# Substitutions in a nanobody directed at a blue copper domain

The surface covered by the nanobody combined a stretch of β-strands, bearing valine, isoleucine and threonine side chains, with loops rich in arginine and acidic residues. It belonged to a blue (type 1) copper domain-containing protein from *Egicoccus halophilus*.

Target sequence: MLVVLGILAAGTAGCSGTGATDAHVMMSGELRFEPTTMEIPAGGTVTWRNDGQRPHTVTAIDRERDATGAFDSGEIIGTGTFSHTFDTPGTYVYHCEFHGRSEMVGIIEVTP

Starting nanobody: EVQLQASGGGLVQPGGSLRLSCAASGIILIANETSWYRQAPGKQREVVATIDVFGDTDYQDSVEGRFTISRDMAKNTVYLQMNSLKPEDTAVYFCNAKRFFDRDIEYWGQGTQVTVSS

All structures and changes in binding came from computation, not from experiment. Residues were numbered sequentially along each chain, without an antibody numbering scheme. Each candidate was built from the running best and compared with it, and every substitution was in the nanobody.

## Phenylalanine 100 to tyrosine

Phe100, in CDR3, lay against target Ile61, Arg65 and Val105. With tyrosine in its place, predicted affinity was essentially unchanged, and phenylalanine was kept. Tyr100 preserved those contacts and made a backbone hydrogen bond to Arg65, suggesting that either aromatic ring could serve.

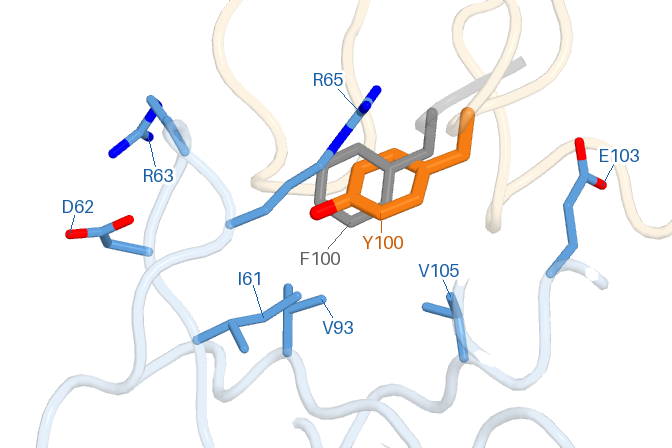
Phenylalanine 100 (gray) to tyrosine (orange), with target residues including Ile61, Arg65 and Val105 in blue. In every panel, a dashed line is a polar contact in that particular model; the text counts only contacts that most of the models share.

## Isoleucine 30 to valine and phenylalanine 101 to methionine

Ile30 in CDR1 touched target Thr37, while Phe101 in CDR3 met target Arg65, Arg101 and Glu103 and made a backbone hydrogen bond to Arg65. The double substitution ranked higher and became the running best. Val30 only grazed target Thr37 and Ile107, and Met101 lay against Arg65, Glu103 and Val105. Reaching the nonpolar Val105 may have helped, but neither substitution was tested alone.

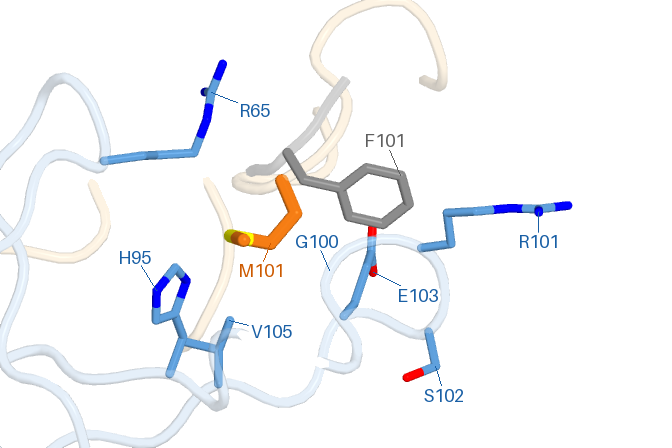
Phenylalanine 101 to methionine, beside target Arg65, Arg101, Glu103 and Val105.

## Asparagine 32 to tyrosine and phenylalanine 54 to histidine

Asn32 in CDR1 had no lasting contact with the target, whereas Phe54 in CDR2 rested on target Asp62, Arg63 and Val93. Predicted affinity fell sharply, and the pair was discarded. The candidate could not be placed reliably on the target, leaving the cause unresolved.

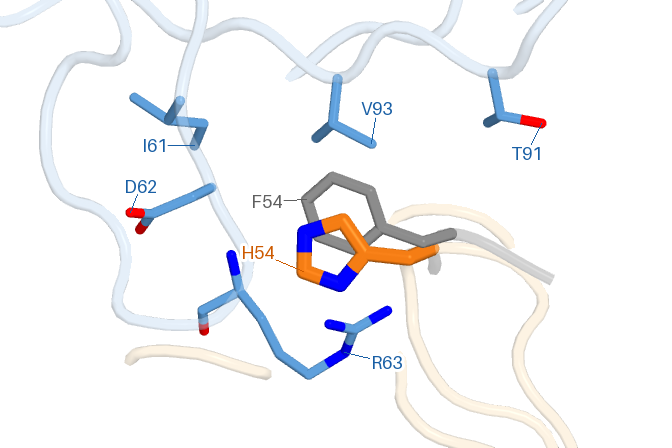
Phenylalanine 54 to histidine, overlaid on the earlier pose near target Asp62, Arg63 and Val93.

## Methionine 101 to tyrosine

Met101 touched target Arg65, Glu103 and Val105. Tyrosine was computed to be favorable and was carried forward. It packed against target Arg65, His95, Gly100 and Val105 and hydrogen-bonded to His95, although nanobody Phe100 lost a contact with target Val93. A ring with a polar tip probably suited this partly polar site.

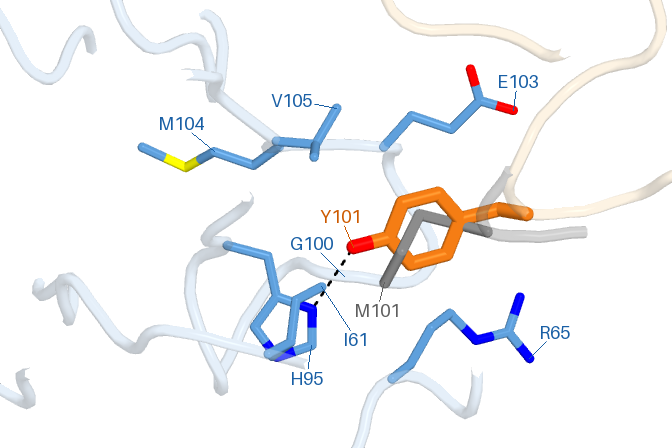
Methionine 101 to tyrosine, among target Arg65, His95, Gly100 and Val105.

## Glutamate 33 to aspartate

Glu33 in CDR1 made no persistent target contact. Shortening it to aspartate left the ranking about level, so glutamate stayed. Asp33 was equally uninvolved, which probably explained the indifference.

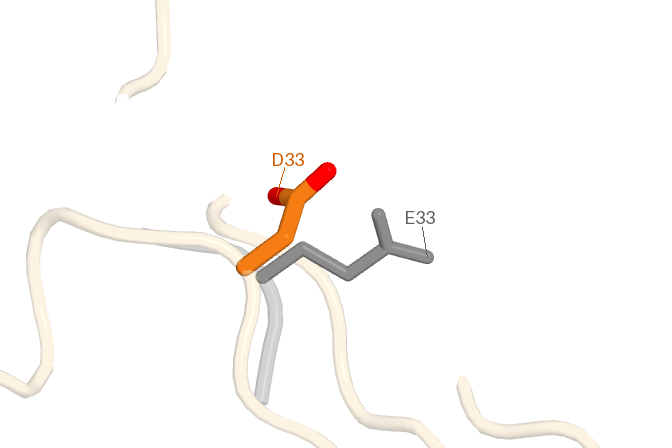
Glutamate 33 to aspartate, with no target residue near enough to be drawn.

## Arginine 99 to leucine

Arg99 in CDR3 lay against target Glu103 and formed a salt bridge with it. The calculation neither favored nor disfavored leucine, which was not adopted. Leu99 still touched Glu103, and nanobody Phe100, Tyr101 and Asp102 gained backbone hydrogen bonds to that residue, possibly offsetting the lost charge pair.

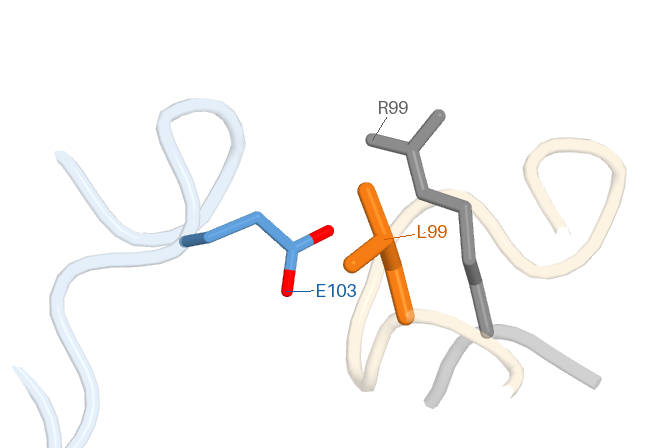
Arginine 99 to leucine, next to target Glu103.

## Phenylalanine 54 to aspartate

Aspartate replaced the Phe54 ring that covered target Asp62, Arg63 and Val93. It was predicted to diminish binding greatly and was rejected. No dependable pose emerged, but losing nonpolar surface and placing a negative charge near Asp62 were both plausible costs.

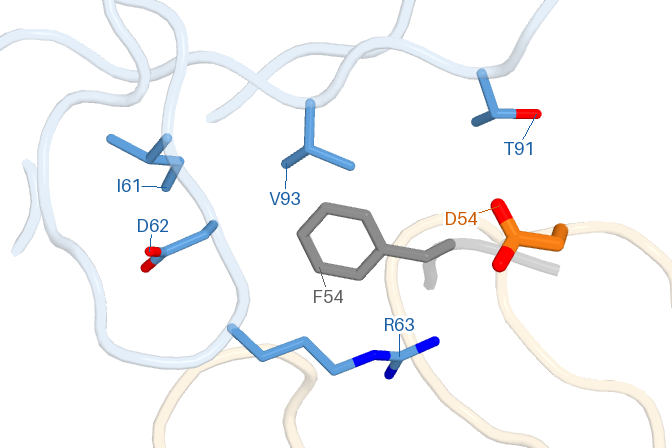
Phenylalanine 54 to aspartate, near target Asp62, Arg63 and Val93.

## Phenylalanine 54 to asparagine

The same ring, packed against target Asp62, Arg63 and Val93, was exchanged for a neutral amide. This candidate ranked far lower and was set aside. Its pose was also uncertain, but since asparagine is uncharged, repulsion alone seemed unlikely to explain the sensitivity of this position.

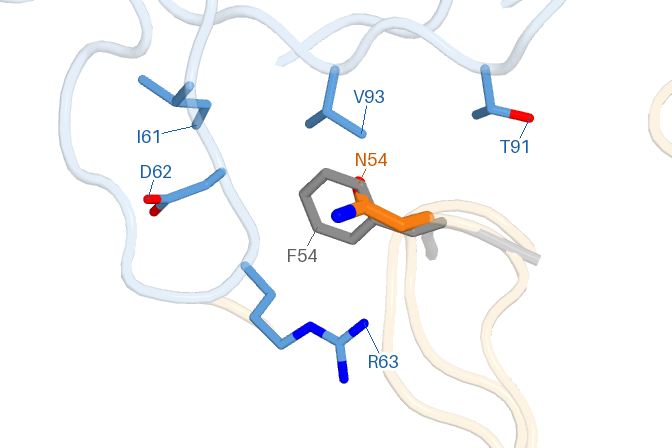
Phenylalanine 54 to asparagine, near target Asp62, Arg63 and Val93.

## Arginine 99 to lysine

Lysine took the place of Arg99, the salt-bridge partner of target Glu103. Predicted affinity held steady, and arginine remained. Lys99 reproduced both the packing and the salt bridge, as might be expected of another long, positive side chain.

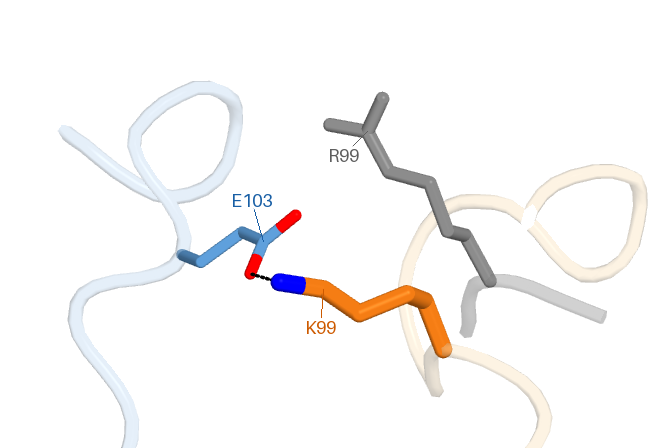
Arginine 99 to lysine, next to target Glu103.

## Phenylalanine 100 to asparagine

In the running best, Phe100 leaned on target Ile61 and Arg65. Asparagine was strongly disfavored by the calculation and was not retained. The complex could not be modelled with confidence. Because tyrosine had been tolerated, the likely loss was a broad ring able to cover the isoleucine and the arginine's hydrocarbon stem.

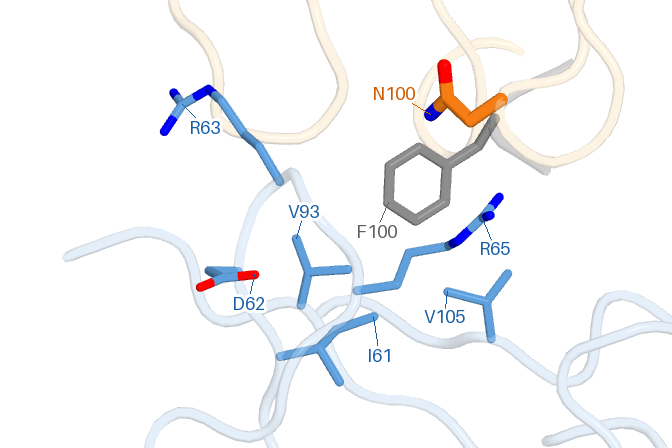
Phenylalanine 100 to asparagine, overlaid on the earlier pose near target Ile61 and Arg65.

## Phenylalanine 54 to alanine

Alanine reduced Phe54, with its contacts to target Asp62, Arg63 and Val93, to a methyl group. Predicted affinity dropped steeply, so the running best stood. Ala54 merely brushed target Thr91 and Val93, while nanobody Phe100 picked up a contact with target Arg63. Nonpolar character without bulk was apparently insufficient.

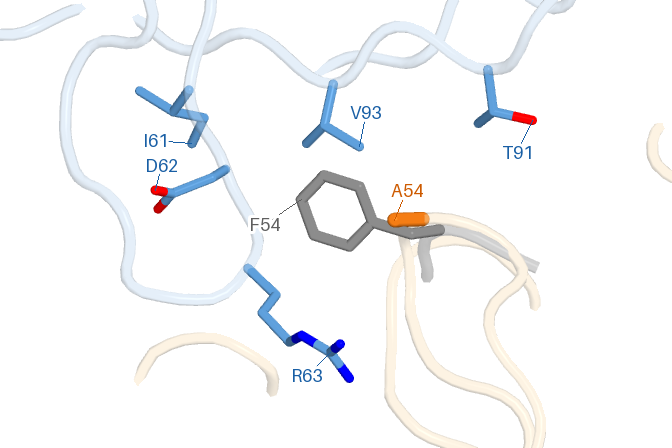
Phenylalanine 54 to alanine, with target Arg63, Thr91 and Val93.

## Alanine 31 to isoleucine

Ala31 in CDR1 made only glancing contact with target Thr36 and Ile107. Isoleucine was predicted to boost binding and entered the running best. Ile31 settled against target Val105 and Ile107, where its larger, branched side chain probably buried hydrophobic strand surface that alanine could scarcely reach.

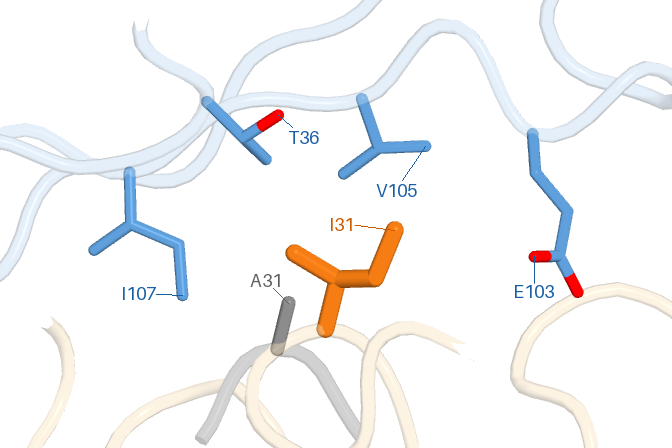
Alanine 31 to isoleucine, with target Thr36, Val105 and Ile107.

## Phenylalanine 54 to glycine

Glycine removed the side chain through which Phe54 met target Asp62, Arg63 and Val93. The substitution was computed to be highly unfavorable and was dropped. Gly54 scarcely reached target Thr91, and the nanobody shifted. Its Ile31 left target Val105 and Ile107, and its Asp56 lost a salt bridge to target Arg63. New contacts from nanobody Leu29 and Val30 evidently did not compensate, suggesting that the ring helped hold the wider interface in place.

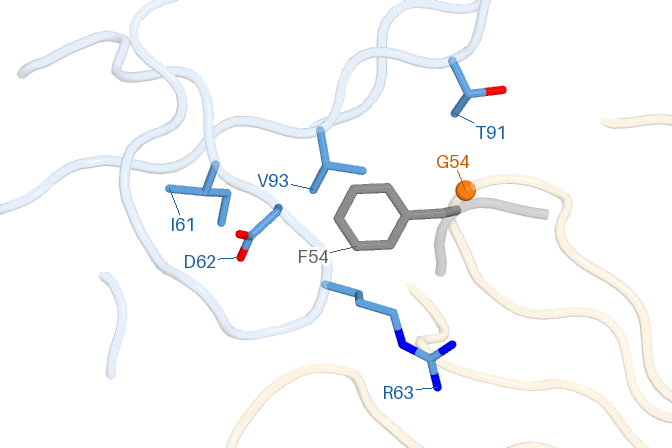
Phenylalanine 54 to glycine, with target Arg63, Thr91 and Val93.

## Isoleucine 28 to leucine and phenylalanine 54 to arginine

Ile28 in CDR1 rested on target Thr36, and Phe54 on target Asp62, Arg63 and Val93. The pair ranked far below the running best and was discarded. In a displaced pose, Leu28 skimmed target Arg32, and Arg54 made only light contact with target Asp62, Thr91 and Val93. The nanobody again lost its Ile31 packing and Asp56 salt bridge. The resemblance to the glycine candidate pointed to position 54, although the two effects were not separated.

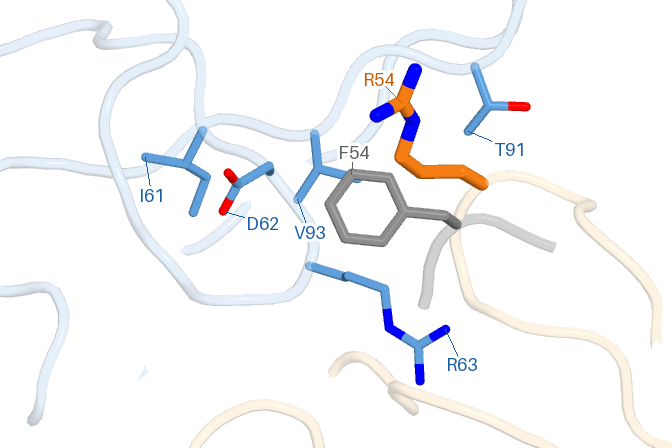
Phenylalanine 54 to arginine, with target Asp62, Thr91 and Val93.

## Aspartate 52 to tyrosine and phenylalanine 100 to isoleucine

Asp52 in CDR2 formed a salt bridge with target Arg63. Phe100 covered target Ile61 and Arg65, with a backbone hydrogen bond to the latter. Together the substitutions lowered predicted affinity markedly, and neither was kept. Tyr52 found no stable partner, and Ile100 lay on target Val105. As the pose moved, nanobody Val30 replaced Ile31 against target Val105 and Ile107, and Tyr101 lost its packing on target His95. The missing charge, the missing ring or both could have been responsible.

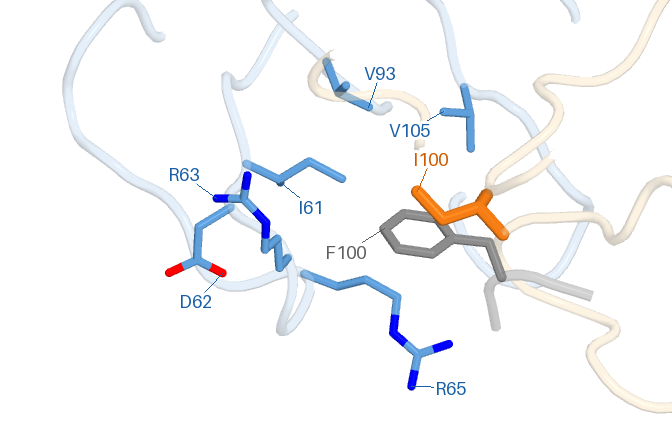
Phenylalanine 100 to isoleucine, with target Ile61, Arg65 and Val105.

## Arginine 99 to glycine and tyrosine 101 to phenylalanine

Arg99 paired with target Glu103, while Tyr101 touched target Arg65, His95, Gly100, Arg101 and Val105 and hydrogen-bonded to His95. The calculation disfavored this candidate, and the running best was retained. Gly99 hardly met Glu103. Phe101 lay against target Ile61, Arg65, Glu103 and Val105, with backbone hydrogen bonds to Arg65 and Glu103, while nanobody Phe100 lost its hold on Ile61 and Arg65. Loss of the His95 bond or greater loop flexibility from glycine may have rearranged CDR3.

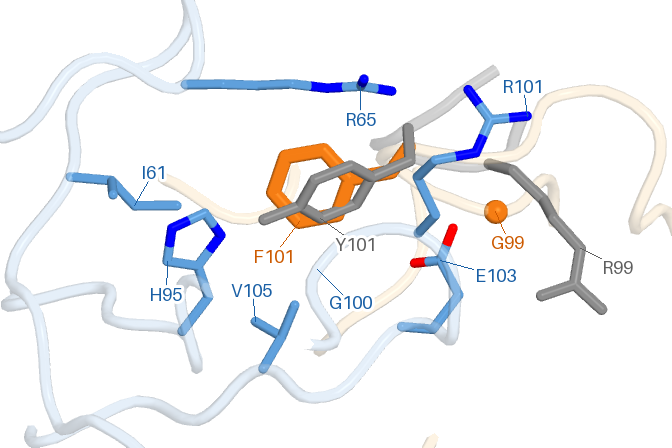
Arginine 99 to glycine and tyrosine 101 to phenylalanine, with target Arg65, His95, Glu103 and Val105.

## Asparagine 32 to leucine and phenylalanine 54 to lysine

Asn32 by now lightly touched target Glu103, and Phe54 still covered target Asp62, Arg63 and Val93. A large fall in predicted affinity excluded the pair. Leu32 had no lasting contact, Lys54 only grazed target Thr91 and Glu109, and nanobody Tyr101 no longer packed against target His95. Loss of the ring was the likelier cause, though a contribution from Leu32 remained possible.

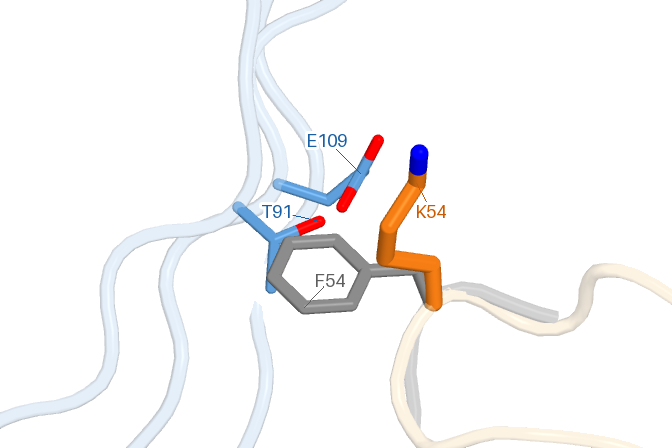
Phenylalanine 54 to lysine, with the earlier nanobody overlaid on the new pose near target Thr91 and Glu109.

## The resulting design and the preferences of the target

The best design carried isoleucine 30 to valine, alanine 31 to isoleucine and phenylalanine 101 to tyrosine, the last reached by way of methionine. It ranked far higher than the starting nanobody, and its interface was predicted with confidence.

Final sequence: EVQLQASGGGLVQPGGSLRLSCAASGIILVINETSWYRQAPGKQREVVATIDVFGDTDYQDSVEGRFTISRDMAKNTVYLQMNSLKPEDTAVYFCNAKRFYDRDIEYWGQGTQVTVSS

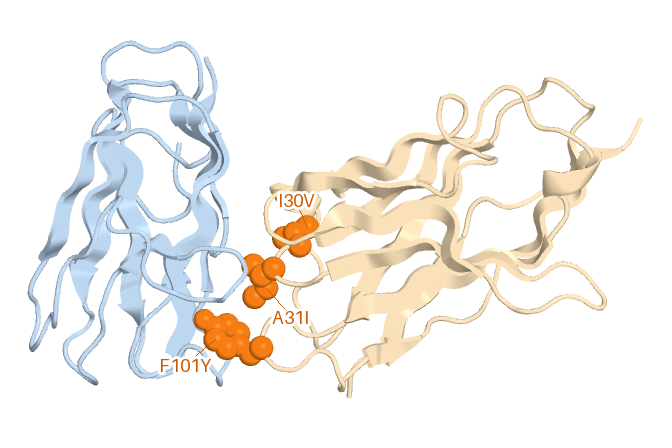
The whole final complex, with the target in pale blue, the nanobody in pale orange and side chains that differ from the start as orange spheres.

The predictions favored an interface carried by three aromatic residues of the binder. Position 54 called for phenylalanine, lying over target Asp62, Arg63 and Val93. Position 100 accepted phenylalanine or tyrosine against target Ile61 and Arg65. Position 101 did best with tyrosine, which combined broad packing with a hydrogen bond to target His95. Alongside these, a larger hydrophobic residue, isoleucine, was favored at position 31 to cover target Val105 and Ile107.

The best model also kept nanobody Asp52 and Asp56 paired with target Arg63, although neither was substituted alone. The charge at binder position 99 appeared dispensable, since leucine and lysine both matched arginine beside target Glu103, and shortening the noncontacting Glu33 gained nothing. Above all, the predictions argued against exchanging the ring at position 54 for a small, polar or charged side chain, or the ring at position 100 for a small polar one.